Designing a minibinder for a bacterial class I SAM-dependent methyltransferase

The site on this bacterial class I SAM-dependent methyltransferase poses a mixed chemical problem: strand backbones need hydrogen-bond partners, hydrophobic side chains need cover, and charged groups lie close to both. A 65-residue minibinder has to accommodate all three. Every structure and outcome here comes from a model's prediction, with no experimental check.

Target sequence: MALLHAQVRIVSVESDKNWIAYLKSWKVIDEATKVKRLEFIWVDIGRTGEWGVPLEMEKKSLFPHYSAQVFEKYTDFDVVFIDGRFRVACFLQTLLHCPKHTKILIHDFNNRPFYHKILEFVEFVDTCDTLAEFKIKDNIDKQRLLALYEEYKYIWE

Starting binder: MSERRREREGEVPVYLIGAILYINKKRDRVILILPPGLTDEELIRRHRRAAEKVFEVAQEIARRR

The two are predicted to dock like this:
Amino acid sequence: MALLHAQVRIVSVESDKNWIAYLKSWKVIDEATKVKRLEFIWVDIGRTGEWGVPLEMEKKSLFPHYSAQVFEKYTDFDVVFIDGRFRVACFLQTLLHCPKHTKILIHDFNNRPFYHKILEFVEFVDTCDTLAEFKIKDNIDKQRLLALYEEYKYIWE
Amino acid sequence: MSERRREREGEVPVYLIGAILYINKKRDRVILILPPGLTDEELIRRHRRAAEKVFEVAQEIARRR
């Protein structure tokens, strides 16, 4: 029990520096970052509004960094939780870089038919309210995956 | 090169994208930190349930190691 809870290490991607600073103002968060249980990776996509929606379309060329930047540093994740922007792009990058044992959870998946193109790459495991849990299929058409990523990499929804 | 080995045996690396962060040292529970002034109860409930589910999945993985 205690060992299991002490074993979770978190890498958190955020696009809003002020939000990161606010989170770090909490003692429990600040302590977690100092002992390396938690790492924030800031990704610059310009100014963002409510729920991280990008506000500066002239910075569109930066948008793919949101889904891709973390994988320049880390790929060995057991769990990926997608709850931000660019959710289809984040999902496709996860498929491209993470091990096949990685579990993928997507918030507000069930109520967004727009996301359902990803179903060809995964097996459904479970749902909780609007959250969906998936596991990665054994055989993935990587050319298809890359083509979808090019289609979705700028789509912030 | 990406990290090939975990820093500690039995670690469960979790990647959160745009999520509200959760760490509960005292009771080994997820801590939900919300934007100041958020009062939408359904949004809060859904995020709490999602956070708890993510933590349960991570715990299950850790138990199997």

Target residues are marked as such, and all others belong to the binder. Each trial modifies the current lead, initially the starting binder, and is compared with it.

1. Val14, in the first strand, pairs its backbone with target Arg9 and Val11 and touches target Val79, while loop residue Lys25 grazes target Arg37. What follows from Val14 to Tyr with Lys25 to Glu? The predicted effect is strongly negative. The binder shifts, Tyr14 merely brushes target Gly49 and Glu50, and Glu25 has no lasting partner. The large ring may disrupt strand pairing, though the charge reversal could also contribute.

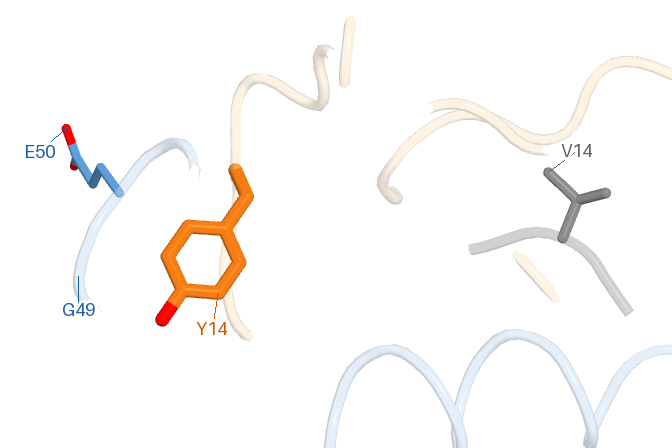
Val14 to Tyr near target Gly49 and Glu50, with the old binder laid onto the new pose, the old side chain gray, the new one orange and target residues blue. Dashes in these pictures mark polar contacts in a single prediction; the text goes by what most predictions agree on, which may be fewer bonds.

2. Arg6, in the first helix, makes no lasting contact, and loop residue Gly18 forms a backbone hydrogen bond with target Val13. How do Arg6 to Lys and Gly18 to Lys fare? Their predicted effect is negative. The binder moves, and Lys18 meets target Glu14 but loses the backbone bond. Glycine's small size and flexibility may suit this loop, although neither replacement is tested alone.

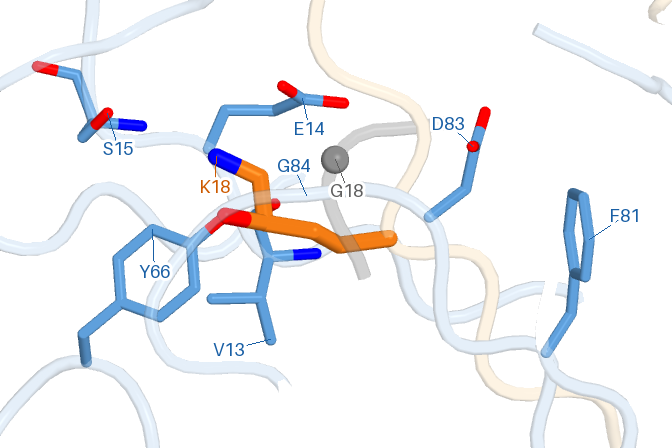
Gly18 to Lys among target Val13, Glu14, Ser15 and Asp83.

3. Ile23, in the second strand, skims target Val28, and loop residue Pro35 rests against target Trp19. What comes of Ile23 to Asn with Pro35 to Ile? The predicted effect is large and negative. No reliable binding arrangement emerges, so contacts cannot explain the result. Losing proline's restraint on the loop is one possible cause.

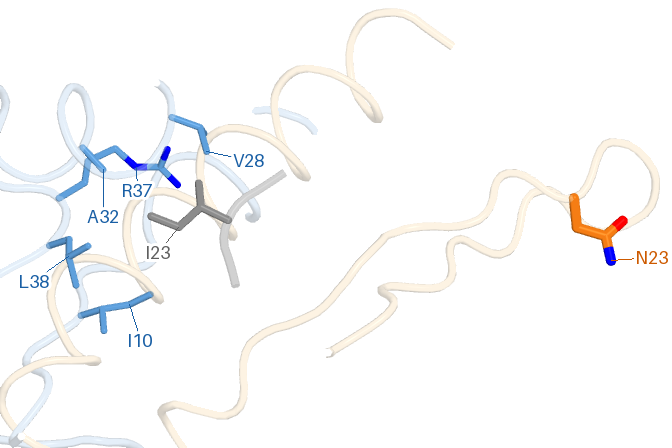
Ile23 to Asn, laid onto the earlier pose, near target Val28, Ala32 and Leu38.

4. Pro13, in the first strand, touches target Phe77 and Asp78 and pairs with the backbone of target Asp78 and Val79. What does Pro13 to Leu do? It has a positive predicted effect and joins the current lead. Leu13 keeps the pairing, contacts target Arg9, Asp76 and Phe77, and adds a hydrogen bond from its backbone to target Asp78. Leucine has the backbone NH that proline lacks, which probably suits a strand.

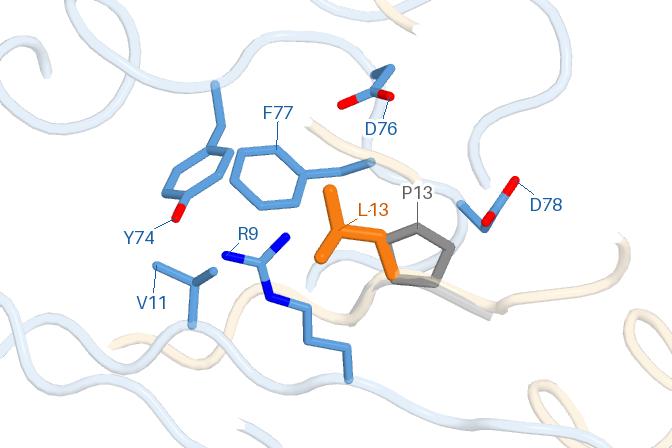
Pro13 to Leu beside target Arg9, Asp76, Phe77 and Asp78.

5. Loop residue Leu34 only brushes target Trp19 and Tyr22. Does Leu34 to Met matter? The predicted effect is neutral, and the current lead stays. Met34 makes the same glancing contacts, suggesting that this side chain contributes little to the interface.

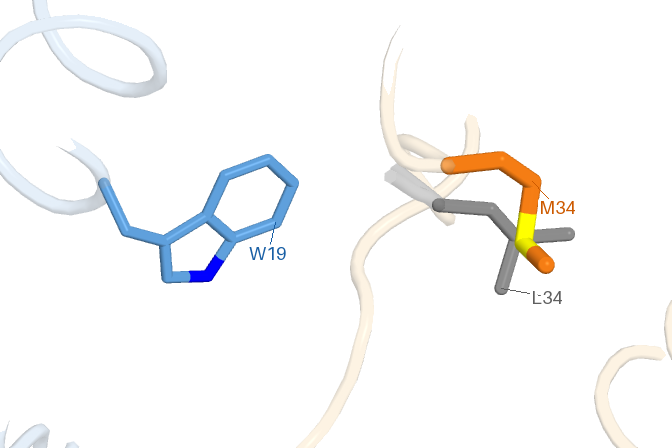
Leu34 to Met near target Trp19.

6. In the second strand, Ile20 lies against target Leu23 and Phe40, and Ile23 against target Val8. What happens with Ile20 to Val and Ile23 to Ser? The prediction hardly changes, and neither is kept. Val20 retains only target Leu23 and Ser23 has no stable contact, while Val14 picks up target Val8. The lost packing appears dispensable or compensated.

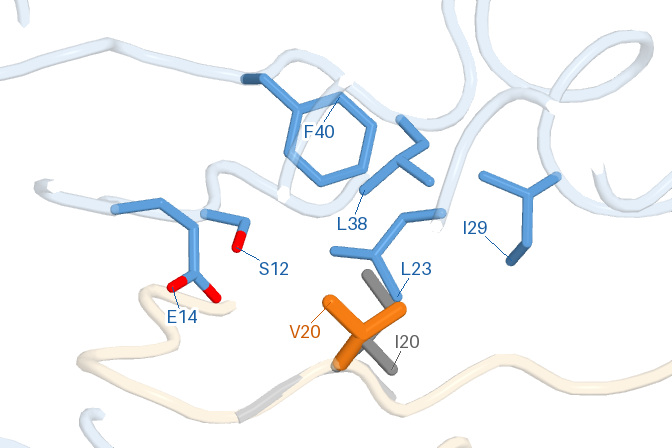
Ile20 to Val among target Leu23, Ile29, Leu38 and Phe40.

7. Arg8, in the first helix, sits near the like charge of target Arg37, and Pro35 still meets target Trp19. How does Arg8 to Lys with Pro35 to Leu turn out? The predicted effect is negative. Lys8 has no regular partner, and Leu35 reaches both target Trp19 and Trp51. These contacts do not explain the decline, but both trials that remove Pro35 fare poorly, hinting that loop rigidity matters.

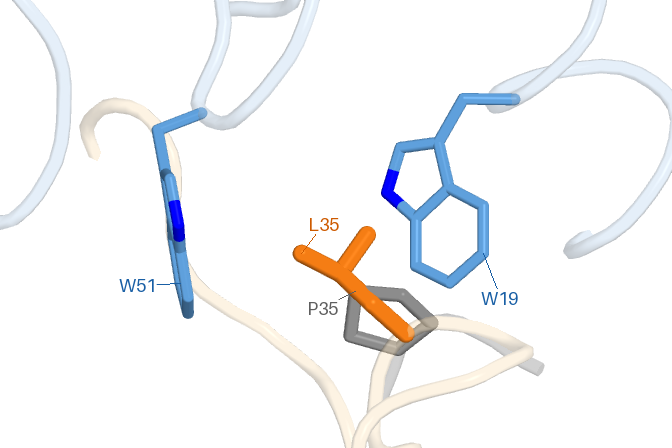
Pro35 to Leu with target Trp19 and Trp51.

8. Gly10, in the first strand, grazes target Gln7, while His47, in the second helix, hydrogen-bonds to target Asp83 and His107. What results from Gly10 to Val with His47 to Lys? The predicted effect is positive, and both enter the current lead. Lys47 forms a salt bridge with target Asp83 and leans on target Trp51. The first strand slides along by two residues: Val10 now pairs with target Gln7 and Arg9, and Glu11 with target Asp78 and Val79. Valine's preference for strands and lysine's charge may each help, but their shares cannot be separated.

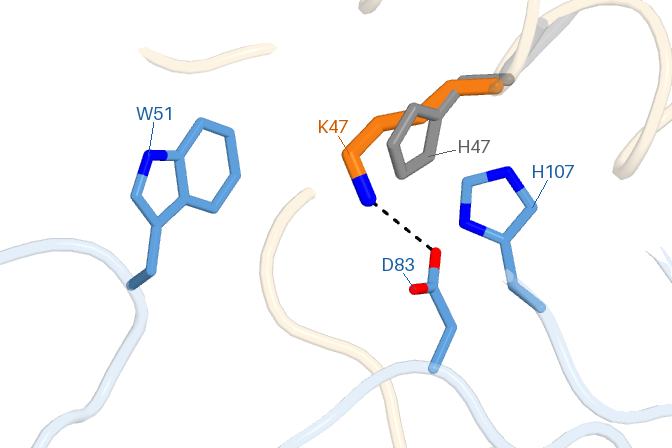
His47 to Lys beside target Trp51, Asp83 and His107.

9. Val14 now pairs with target Val11 and Val13 and touches target Ile10 and Phe81, while Lys25 lacks a stable partner. What do Val14 to Leu and Lys25 to Leu bring? Together they have a positive predicted effect and are carried forward. Leu14 keeps valine's contacts and adds target Ser12. Leu25 settles against target Ala6, Gln7 and Val8, hydrogen-bonding through its backbone to that glutamine. Fuller nonpolar packing at either position could explain the gain.

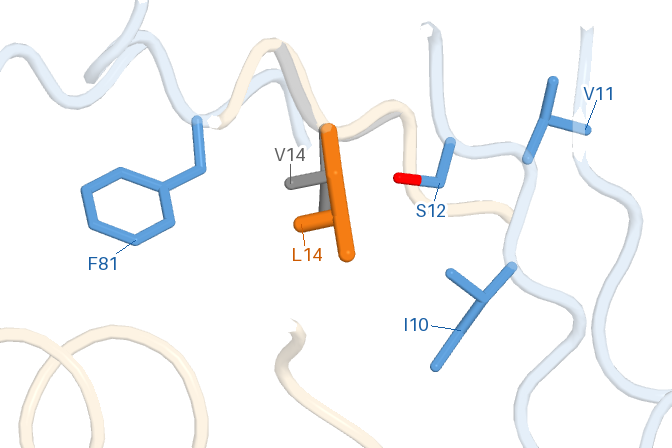
Val14 to Leu among target Ile10, Val11, Ser12 and Phe81.

10. Glu9, in the first strand, touches target Arg9 and forms a salt bridge with target Arg37. What does Glu9 to Arg change? The predicted effect is negligible, so Glu9 stays. The new arginine loses the bridge and sits near the like charge of target Arg9. Solvent may screen these charges, since the contacts alone would suggest a penalty.

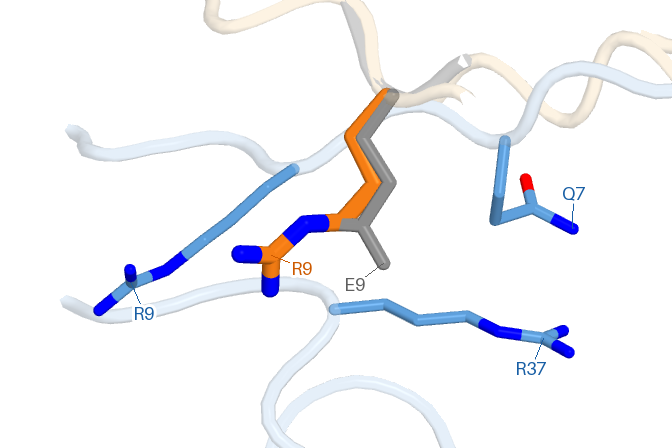
Glu9 to Arg near target Gln7, Arg9 and Arg37.

11. Lys47 lies against target Trp51 and pairs its charge with target Asp83. How does Lys47 to Arg compare? The prediction is about level, and lysine remains. Arg47 keeps the salt bridge but loses the tryptophan contact, suggesting that charge matters more here than exact shape.

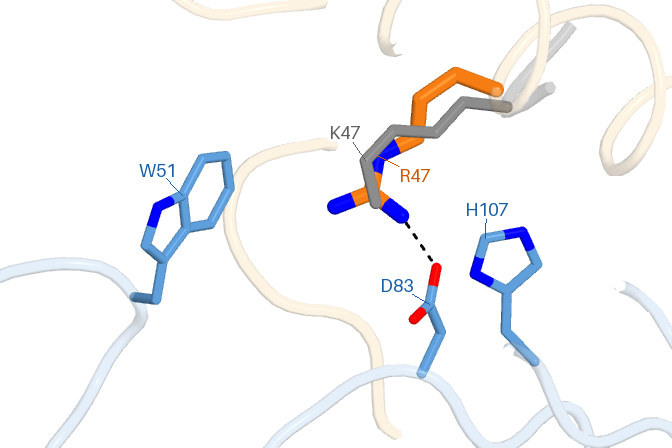
Lys47 to Arg with target Trp51, Asp83 and His107.

12. Tyr15, in the first strand, nestles among target Val13, Tyr66, Ser67, Val80, Ile82 and Cys90, with backbone bonds to target Phe81, Asp83 and Gly84. Arg46, in the second helix, forms a salt bridge with target Asp108. What follows from Tyr15 to Asp and Arg46 to Tyr? A strongly negative predicted effect results, and the binder cannot be placed reliably. Burying a carboxylate in a largely nonpolar pocket is probably costly, and removing the bridge may add to that cost.

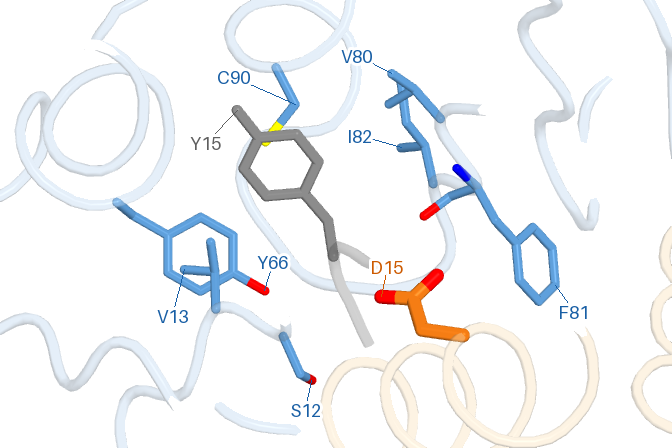
Tyr15 to Asp, laid onto the earlier pose, among target Val13, Tyr66, Ile82 and Cys90.

13. Glu11 touches target Arg9 and Phe77 while pairing with target Asp78 and Val79, and Leu34 skims target Trp19 and Tyr22. What about Glu11 to Lys with Leu34 to Val? The predicted effect is neutral, and neither is adopted. Lys11 keeps the backbone pairing and gains a salt bridge to target Asp76, while Val34 remains peripheral. Glu9 loses its bridge to target Arg37, so gains and losses may cancel.

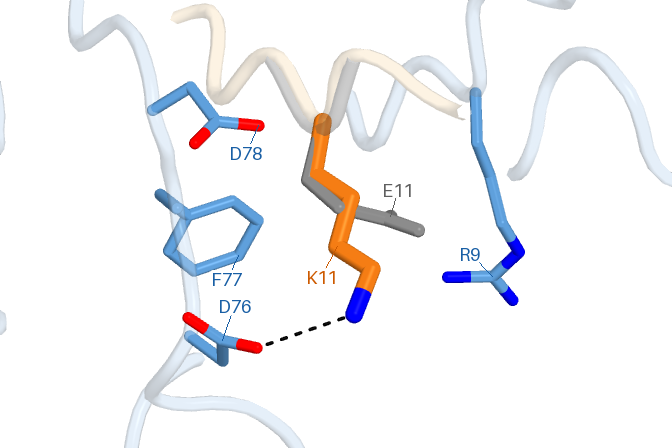
Glu11 to Lys beside target Arg9, Asp76, Phe77 and Asp78.

14. Leu14 contacts target Ile10, Ser12 and Phe81, whereas Gln59, in the second helix, has no consistent partner. How do Leu14 to Arg and Gln59 to Arg fare? Their predicted effect is sharply negative. Arg14 keeps the backbone pairing and hydrogen-bonds to target Ser12, but both it and Leu16 lose target Phe81. Arg59 only grazes target Leu4, so charge in the hydrophobic surroundings of position 14 seems the likelier cause.

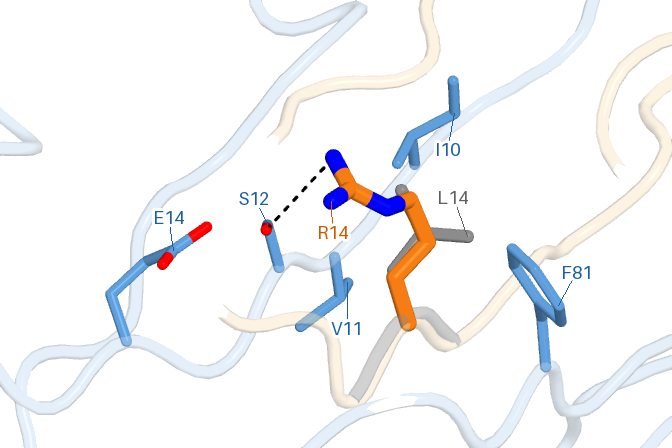
Leu14 to Arg among target Ile10, Ser12, Glu14 and Phe81.

15. Tyr15 occupies its pocket and also hydrogen-bonds to the backbone of target Ser67. What does Tyr15 to Met do? Little changes in the prediction, and tyrosine stays. Met15 loses that bond but retains the strand pairing and contact with target Val13, Ser67 and Cys90. A sizeable nonpolar side chain apparently suffices without a ring or hydroxyl.

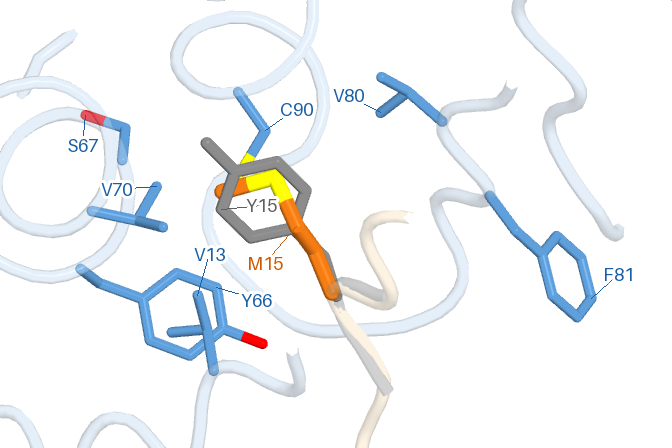
Tyr15 to Met among target Val13, Tyr66, Ser67 and Cys90.

16. Loop residue Lys26 lies along target His5 and Gln7, and the terminal Arg65 forms a salt bridge with target Asp78. What comes of Lys26 to Val with Arg65 to His? The predicted effect is negative by a wide margin. The binder shifts, Val26 just brushes target Leu4, and His65 has no lasting contact. Either long, positive side chain may help hold the binder in position.

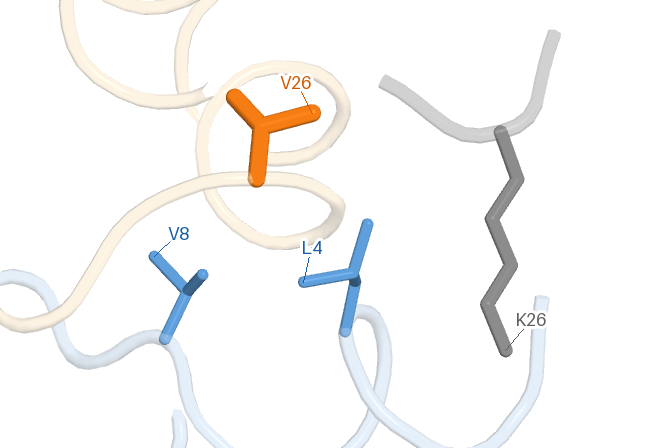
Lys26 to Val near target Leu4 and Val8, with the old binder laid onto the new pose.

17. Ile31, in the third strand, rests on target Val28. How does Ile31 to Phe turn out? Its predicted effect is neutral, leaving the current lead in place. Phe31 meets the same valine, so the larger ring seems to fit without adding much.

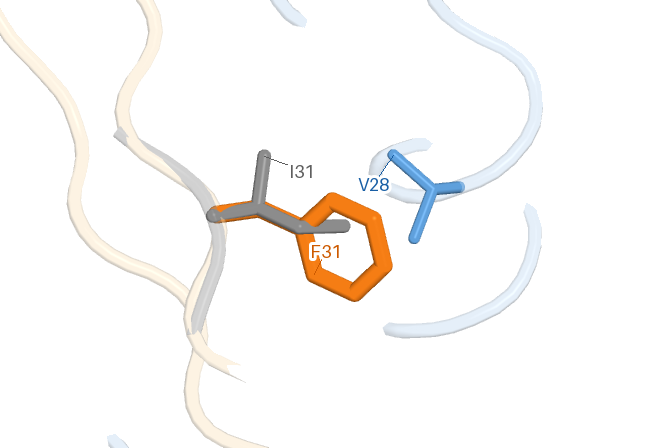
Ile31 to Phe beside target Val28.

The best design comes from trial 9 and carries Gly10 to Val, Pro13 to Leu, Val14 to Leu, Lys25 to Leu and His47 to Lys. It is predicted to be far better than the starting binder, with a confidently modelled interface.

Final binder: MSERRREREVEVLLYLIGAILYINLKRDRVILILPPGLTDEELIRRKRRAAEKVFEVAQEIARRR

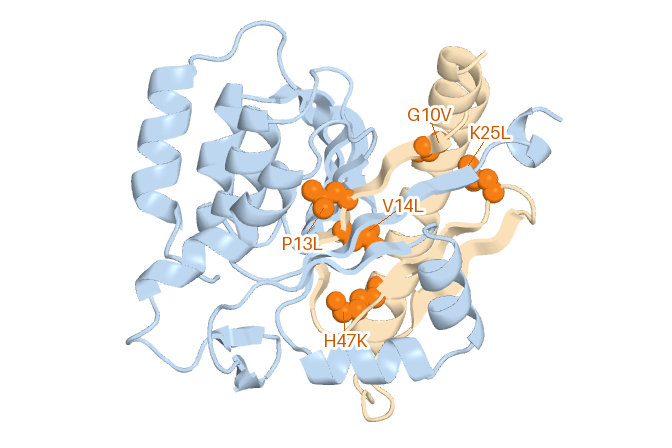
The final complex, with the target pale blue, the binder pale orange and side chains that differ from the start as orange spheres.

The predictions favor a binder whose first strand, from positions 10 to 17, pairs with target segments Gln7 to Val13 and Asp78 to Gly84. Its side chains are mostly hydrophobic: valine at 10, leucine at 13 against target Val70, Phe71 and Phe77, leucine at 14 against target Ile10 and Phe81, and tyrosine or methionine at 15. Leu25 adds nearby packing. Around this core, the favored design meets target carboxylates with positive charge, using lysine or arginine at 47 for target Asp83, along with Arg45, Arg46, Lys53 and Arg65. Positions 9, 11, 20, 23, 31 and 34 allow some variation.

The predictions disfavor proline at 13. Paired replacements, which leave individual blame uncertain, also argue against tyrosine or arginine at 14, aspartate at 15, and giving up Gly18, Pro35, or Lys26 together with Arg65.